A tryptophan sits among the helices of this binding site, with a lysine and an arginine close by and a stretch of phenylalanines and leucines farther along. The target is a DUF3310 domain-containing protein from Lachnospiraceae, or possibly one domain of it. All structures and binding outcomes here come from computation, and none has been measured.

Target sequence: MKEIRPDHYKQTSLECFSVMKLFLGKRGFVAFCMGNVFKYLWRHEAKNGQEDVDKAGTYLMQLNDMKKHGELAKSDERKLESLMELYRKESEKYAQS

Starting minibinder, 93 residues: MKELIEIMEDVLEFIEKQLEKALRSGVFDREFIEEFLRRTREAKEFVRELKESGSGDERRFEKAVRLAYELQEEFDDFLELQLEEFLERRRRR

Predicted complex (target, then binder):
């Protein structure tokens, strides 16, 4: 199952948020983060469980950082609040661990 | 619920714009991008109709979620290729 070469090409692509923000621009980065929160929060029970919820959390942290620096439009702040509420609800499914 | 539908709209709009850029660049397979665009645009229309209906139809909402989720997952794979191409161009100096 393993690659013949070391998998050193996977490490920084989508996970290097500062590079993604530069590549996509501010508005594109917001959409990228929200899309990934949406994806991971909808699939976690069918796929990777708590790991997916944790990944959604990393994208939410990026959006919260942008909010703290005044970089989110008000409509995006409302959307962020809705995603945070969903995140909290889905996270509770793993709280006993 | 209303915010989640708006998020799906934003996500699909973003995917569409990125695919349009990729198509114009000529770097990636044209047939793949055009098919991806077609699917993205169909999903956008479905989500728009859901929003306009004032949806209490949970089955339609669930379908919209699945469409958006599946397209986002496929798009993330494609975006990785776009990012690697972007980074390689910056390093060629």
């Amino acid at each position: 199952m393993k690659e013949i070469r070391p998998d050193h090409y996977k490490q920084t692509s989508l996970e290097c948020f500062s590079v993604m923000k530069l590549f996509l621009g501010k508005r594109g980065f917001v959409a990228f983060c929200m899309g990934n929160v949406f994806k991971y929060l909808w699939r976690h029970e069918a796929k990777n469980g708590q790991e997916d919820v944790d990944k959604a959390g990393t994208y939410l942290m990026q959006l919260n950082d942008m909010k703290k620096h005044g970089e989110l439009a008000k409509s995006d702040e409302r959307k962020l609040e809705s995603l945070m509420e969903l995140y909290r609800k889905e996270s509770e499914k793993y709280a006993q661990s | 619920m209303k915010e989640l539908i708006e998020i799906m709209e934003d996500v699909l709009e973003f995917i569409e714009k990125q695919l349009e850029k990729a198509l114009r660049s000529g770097v990636f397979d044209r047939e793949f991008i055009e098919e991806f665009l077609r699917r993205t645009r169909e999903a956008k229309e479905f989500v728009r109709e859901l929003k306009e209906s004032g949806s209490g139809d949970e089955r339609r909402f669930e379908k919209a979620v699945r469409l958006a989720y599946e397209l986002q997952e496929e798009f993330d794979d494609f975006l990785e290729l776009q990012l690697e191409e972007f980074l390689e161009r910056r390093r060629r100096r």

That tryptophan is the target's W42, and the binder meets the site with helices 1 and 3. Each candidate makes substitutions in the binder and is compared with the parent sequence, the best design up to that point.

How would you rate L79F with R93Q for binding?

Prediction: Beneficial, most likely. In helix 3, L79 lies against the target's L14, M20, F23 and F32. Phenylalanine trades L14 for L24, and binder F75 also comes to rest on target F32. A broad ring plausibly fills this hydrophobic patch better, though the accompanying change at loop position 93, which has no lasting contact, is not tested separately. Both substitutions carry forward.

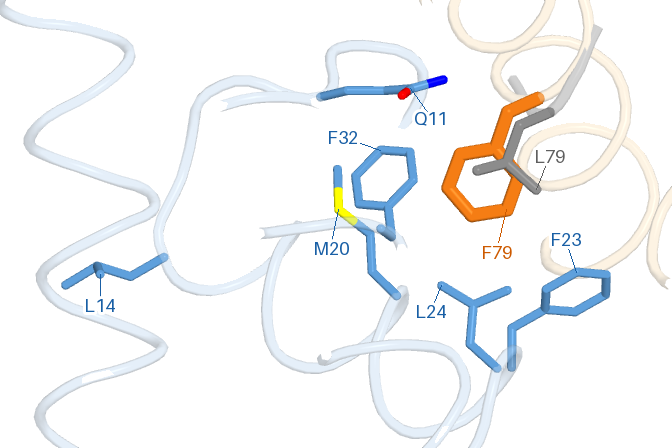
L79F beside target M20, F23, L24 and F32, with the old side chain gray, the new one orange and target residues blue. Each close-up shows one of several predicted models, with close polar atoms joined by dashes; the text goes by what most predictions agree on, which may be fewer bonds.

Are V65G, Q82L and F86W together favourable or unfavourable?

Prediction: Favourable. Leucine replaces a polar side chain against target F23, while tryptophan keeps the contacts with target L22 and F23 but gives up V19. Both suit a greasy surface. Glycine largely withdraws from target F38 and W42, and binder Y69 now reaches W42. The credit cannot be divided, and all three join the parent sequence.

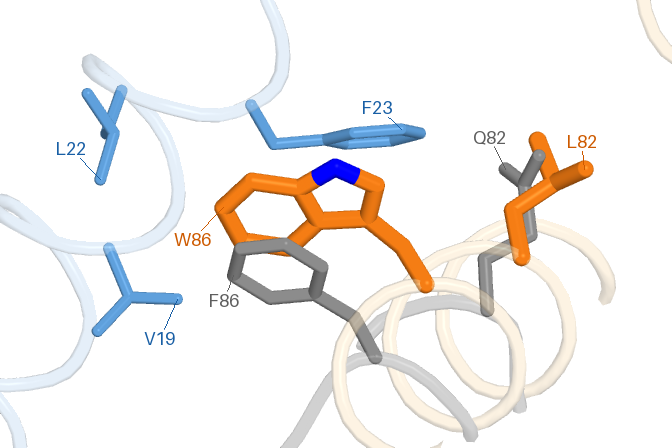
F86W and Q82L with target V19, L22 and F23.

How do D10N, Y69F and E73P look for binding?

Prediction: Very poor; binding deteriorates sharply. In the parent, binder D10 and E73 form salt bridges with target K79 and R43, and Y69 lies against target K39, W42 and R43. The candidate cannot be placed reliably, so its contacts are unknown. Losing two acids and putting proline inside helix 3 are both plausible causes.

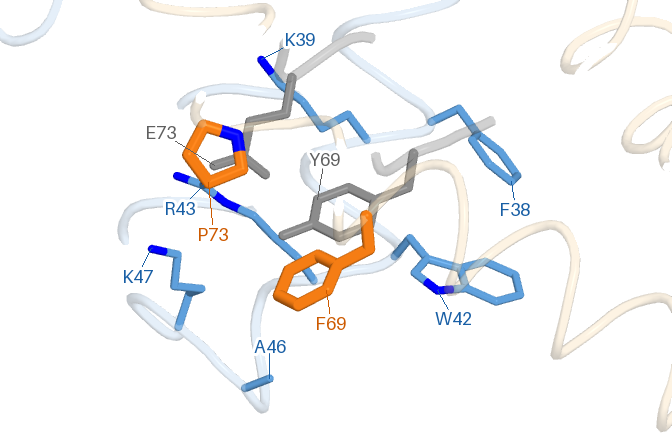
Y69F and E73P with target K39, W42 and R43.

Compared with the parent sequence, does the M8V, Q72E, E80D version bind better?

Prediction: No, binding declines. Binder V8 still touches target F38, and position 80 has no stable contact either way. The new E72 hydrogen-bonds to target N36, but binder D76 loses its own bond to that residue and F75 leaves target F32. The exchange may be a poor one.

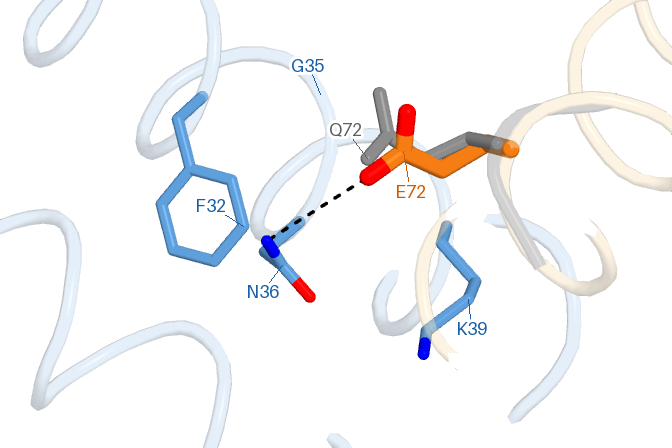
Q72E with target G35, N36 and K39.

Would you keep or drop the E3Y, D76P, L82I variant?

Prediction: Drop it; binding suffers badly. Isoleucine preserves the contact with target F23, but tyrosine forfeits the salt bridge from helix 1 to target R78. Proline removes binder D76's hydrogen bond to target N36 and its salt bridge to K39. Lacking a backbone NH, it may also distort helix 3.

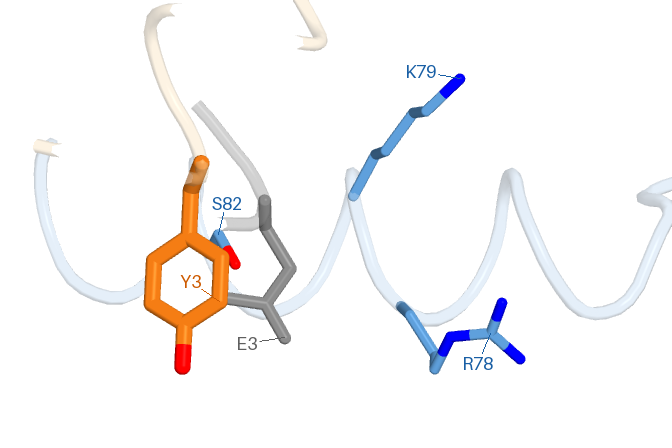
E3Y with target R78, K79 and S82.

Can F14L, D76Q and L82P be regarded as beneficial?

Prediction: No, they are strongly detrimental. The smaller side chain at 14 loses target L24. Glutamine offers target K39 only a hydrogen bond in place of a salt bridge, and drops N36. Proline abandons target F23 and may bend the helix, which could explain why binder F79 slips off target F32.

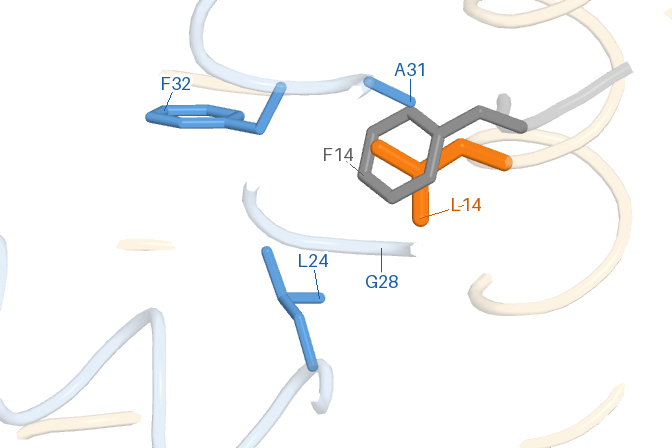
F14L with target L24, G28, A31 and F32.

What rating would you give A68D, D76M and E80Y?

Prediction: Very harmful, most likely. Methionine reaches target F32 but cannot replace the aspartate's polar bonds to N36 and K39. Binder position 68 still only grazes target F38, and Y80 finds no regular partner. Every replacement of binder D76 so far accompanies a large decline, though always alongside other changes.

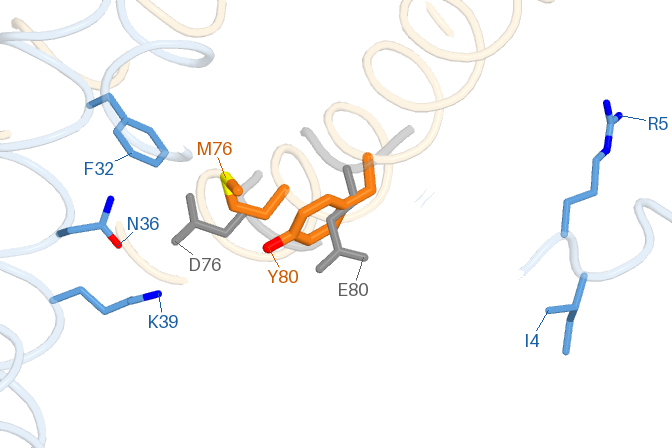
D76M and E80Y with target F32, N36 and K39.

Is the combination of Y69F, E80A and W86F favourable or unfavourable?

Prediction: Strongly unfavourable. Both phenylalanines keep their predecessors' partners, and position 80 remains uninvolved. Binder D76 loses its hydrogen bond to target N36, but the contacts otherwise do little to explain so large a drop.

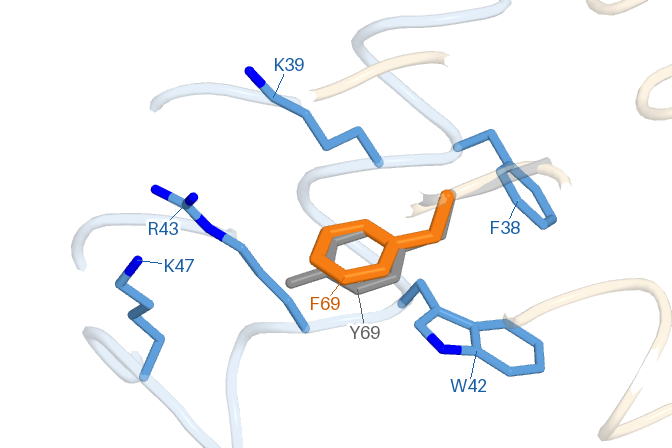
Y69F with target K39, W42 and R43.

What is the outlook for E3K with D77P?

Prediction: Very poor; binding falls steeply. Lysine replaces the salt bridge to target R78 with a potentially repulsive charge. Binder position 77 has no persistent contact, yet its neighbours F75, D76 and L82 lose their hold on target F32, N36 and F23, respectively. That pattern suggests proline disturbs helix 3.

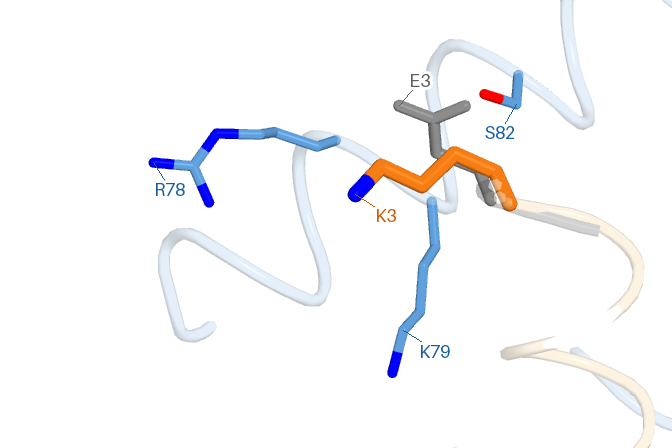
E3K with target R78, K79 and S82.

Does the E9Q, F14L version improve on the parent sequence?

Prediction: No, binding is on a par. Binder position 9 stays out of the interface. Leucine retains target G28, A31 and F32, while binder Q18 picks up the L24 contact it loses. This tolerance points to D76Q and L82P as the likelier culprits in the earlier candidate carrying F14L.

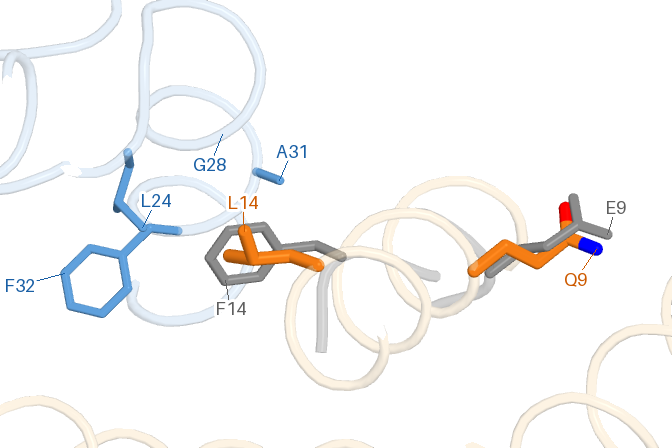
F14L and E9Q with target L24, G28, A31 and F32.

Should the F14L, S55G variant be kept or dropped?

Prediction: Either way; binding hardly shifts. Binder position 55 sits in a loop with no lasting target contact. Leucine again loses target L24, and binder V11 leaves target G35 as I7 gains M34, perhaps an even trade. The parent sequence stays.

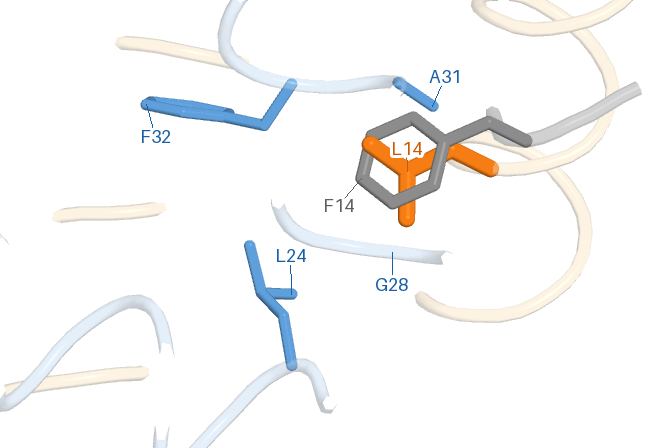
F14L with target L24, G28, A31 and F32.

Would F14W, E62V and D77E benefit engagement of the target?

Prediction: No, they are highly detrimental. Tryptophan keeps all four of phenylalanine's partners, position 62 still just brushes target W42, and 77 stays uninvolved. However, binder F75 and D76 lose target F32 and N36. A bulkier ring might nudge helix 3 aside, but the cause is uncertain.

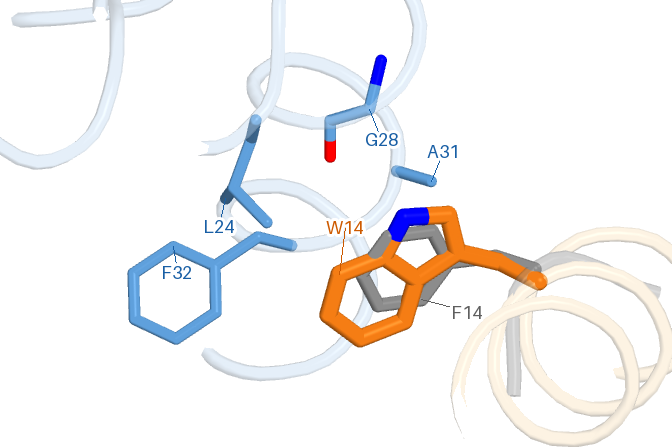
F14W with target L24, G28, A31 and F32.

How do F61Y, G65E and W86T rate as a modification?

Prediction: Very harmful, most likely. Binder F61 rests on target W42, and tyrosine loses that contact. Glutamate brings a charge against the target's aromatic F38 and W42, while the small threonine keeps target F23 but misses L22. Hydrophobic packing appears to erode at both ends of helix 3.

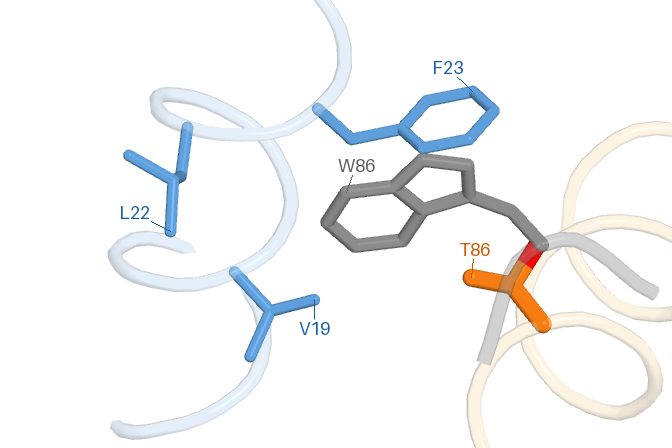
W86T with target V19, L22 and F23.

Is F61T with E80F favourable or unfavourable?

Prediction: Unfavourable. Threonine gives up target W42, and the new ring at 80, like the glutamate before it, finds no stable partner. Binder V11 also leaves target G35. The lost aromatic contact is a plausible cause, consistent with the F61Y candidate.

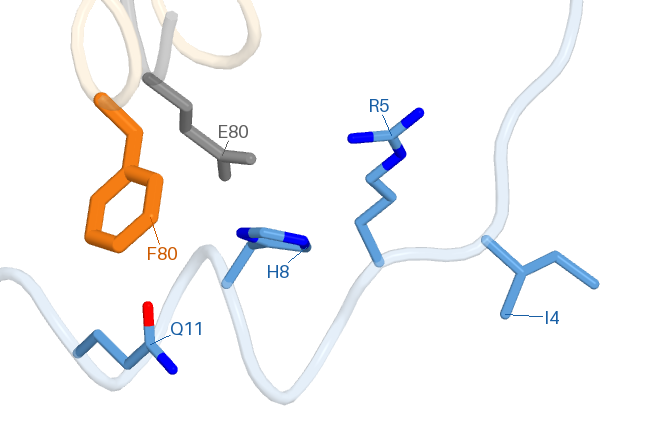
E80F with target I4, R5, H8 and Q11.

How does binding look with E3L, G65W and W86L?

Prediction: Poor; binding deteriorates. Where glycine scarcely makes contact, tryptophan touches target F38, L41, W42 and L86 and hydrogen-bonds to F38's backbone. But the other substitutions surrender the salt bridge to target R78 and the packing on L22. Those losses may outweigh the gain, or the large ring may itself fit awkwardly.

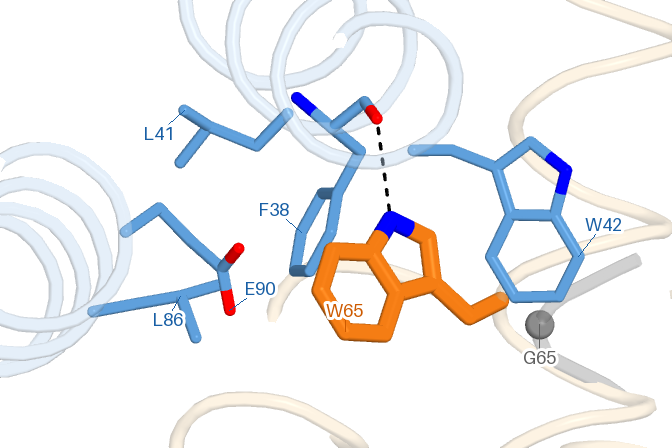
G65W with target F38, L41, W42 and L86.

Next to the parent sequence, is the Q18N, Y69E, F79W version an improvement?

Prediction: No, binding declines steeply. Position 18 remains marginal, and 69 and 79 keep their partners. Still, glutamate offers target W42 no ring, and tryptophan may crowd the hydrophobic patch, since binder F75 and D76 again lose target F32 and N36.

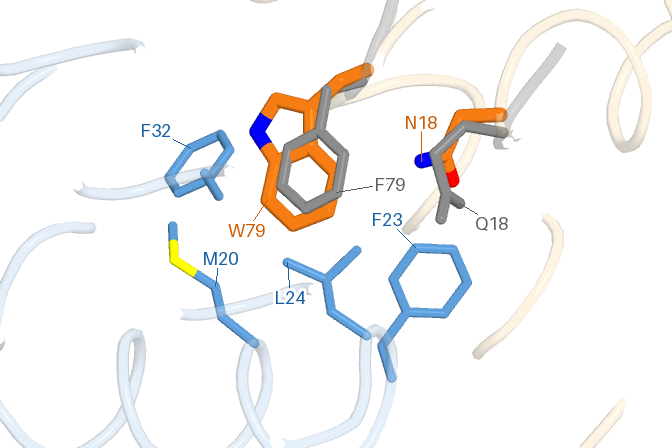
F79W and Q18N with target M20, F23, L24 and F32.

Would you keep or drop F14M with L83I?

Prediction: Either way; binding stays about level. Methionine behaves like leucine at 14, losing target L24 but keeping G28, A31 and F32. Isoleucine preserves the contacts with target V19 and F23. Both look like tolerated hydrophobic swaps, and the parent sequence stands.

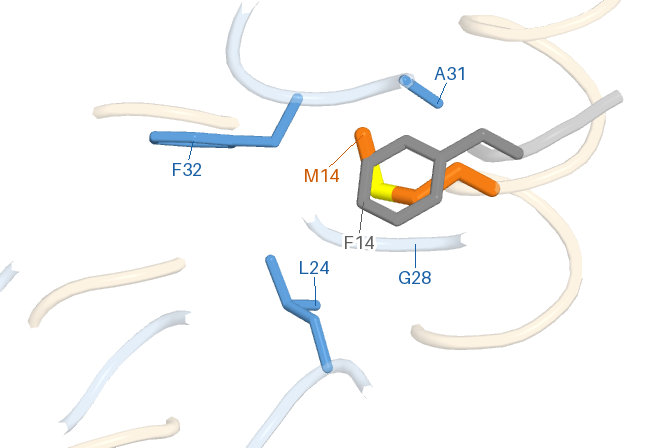
F14M with target L24, G28, A31 and F32.

Can E6Y, Y69W and E73Y be considered beneficial?

Prediction: No, they are detrimental. The tyrosines remove salt bridges to target R78 and R43. Tryptophan hydrogen-bonds to the backbone of target K39 and reaches K47, but leaves R43, and binder F75 loses target F32. Rings seem poor stand-ins for acids on this basic surface.

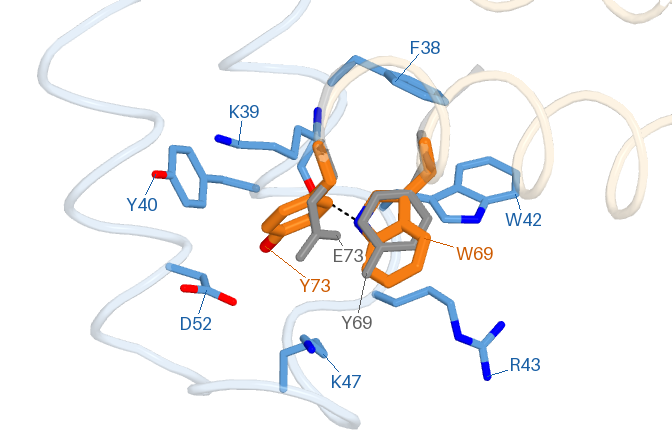
Y69W and E73Y with target K39, W42, R43 and K47.

The best design overall is the second candidate, carrying V65G, L79F, Q82L, F86W and R93Q. It is predicted to bind far better than the start, with a confidently modelled interface.

Final sequence: MKELIEIMEDVLEFIEKQLEKALRSGVFDREFIEEFLRRTREAKEFVRELKESGSGDERRFEKAGRLAYELQEEFDDFFELLLEEWLERRRRQ

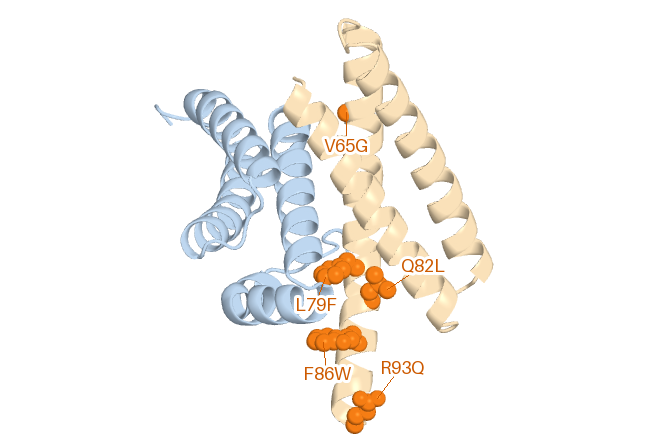
The final complex, with the target pale blue, the binder pale orange and side chains that differ from the start as orange spheres.

What does this target want? The predictions favour hydrophobic side chains over the patch around its F23 and F32: phenylalanine at binder positions 75 and 79, leucine at 82, leucine or isoleucine at 83, and tryptophan at 86. Binder position 14 accepts phenylalanine, leucine or methionine, while binder F61 and Y69 supply rings for the target's W42.

They also favour acids facing the target's basic residues: binder E3 and E6 for R78, D10 for K79, E73 for R43, and D76 for K39. Every candidate that loses binder D76's hydrogen bond to target N36 is predicted to bind worse.

Because substitutions come in groups, individual preferences remain inferences. On that basis, avoid proline in helix 3, avoid neutralising or reversing those acids, and be wary of shrinking binder W86 or enlarging F14 and F79 to tryptophan.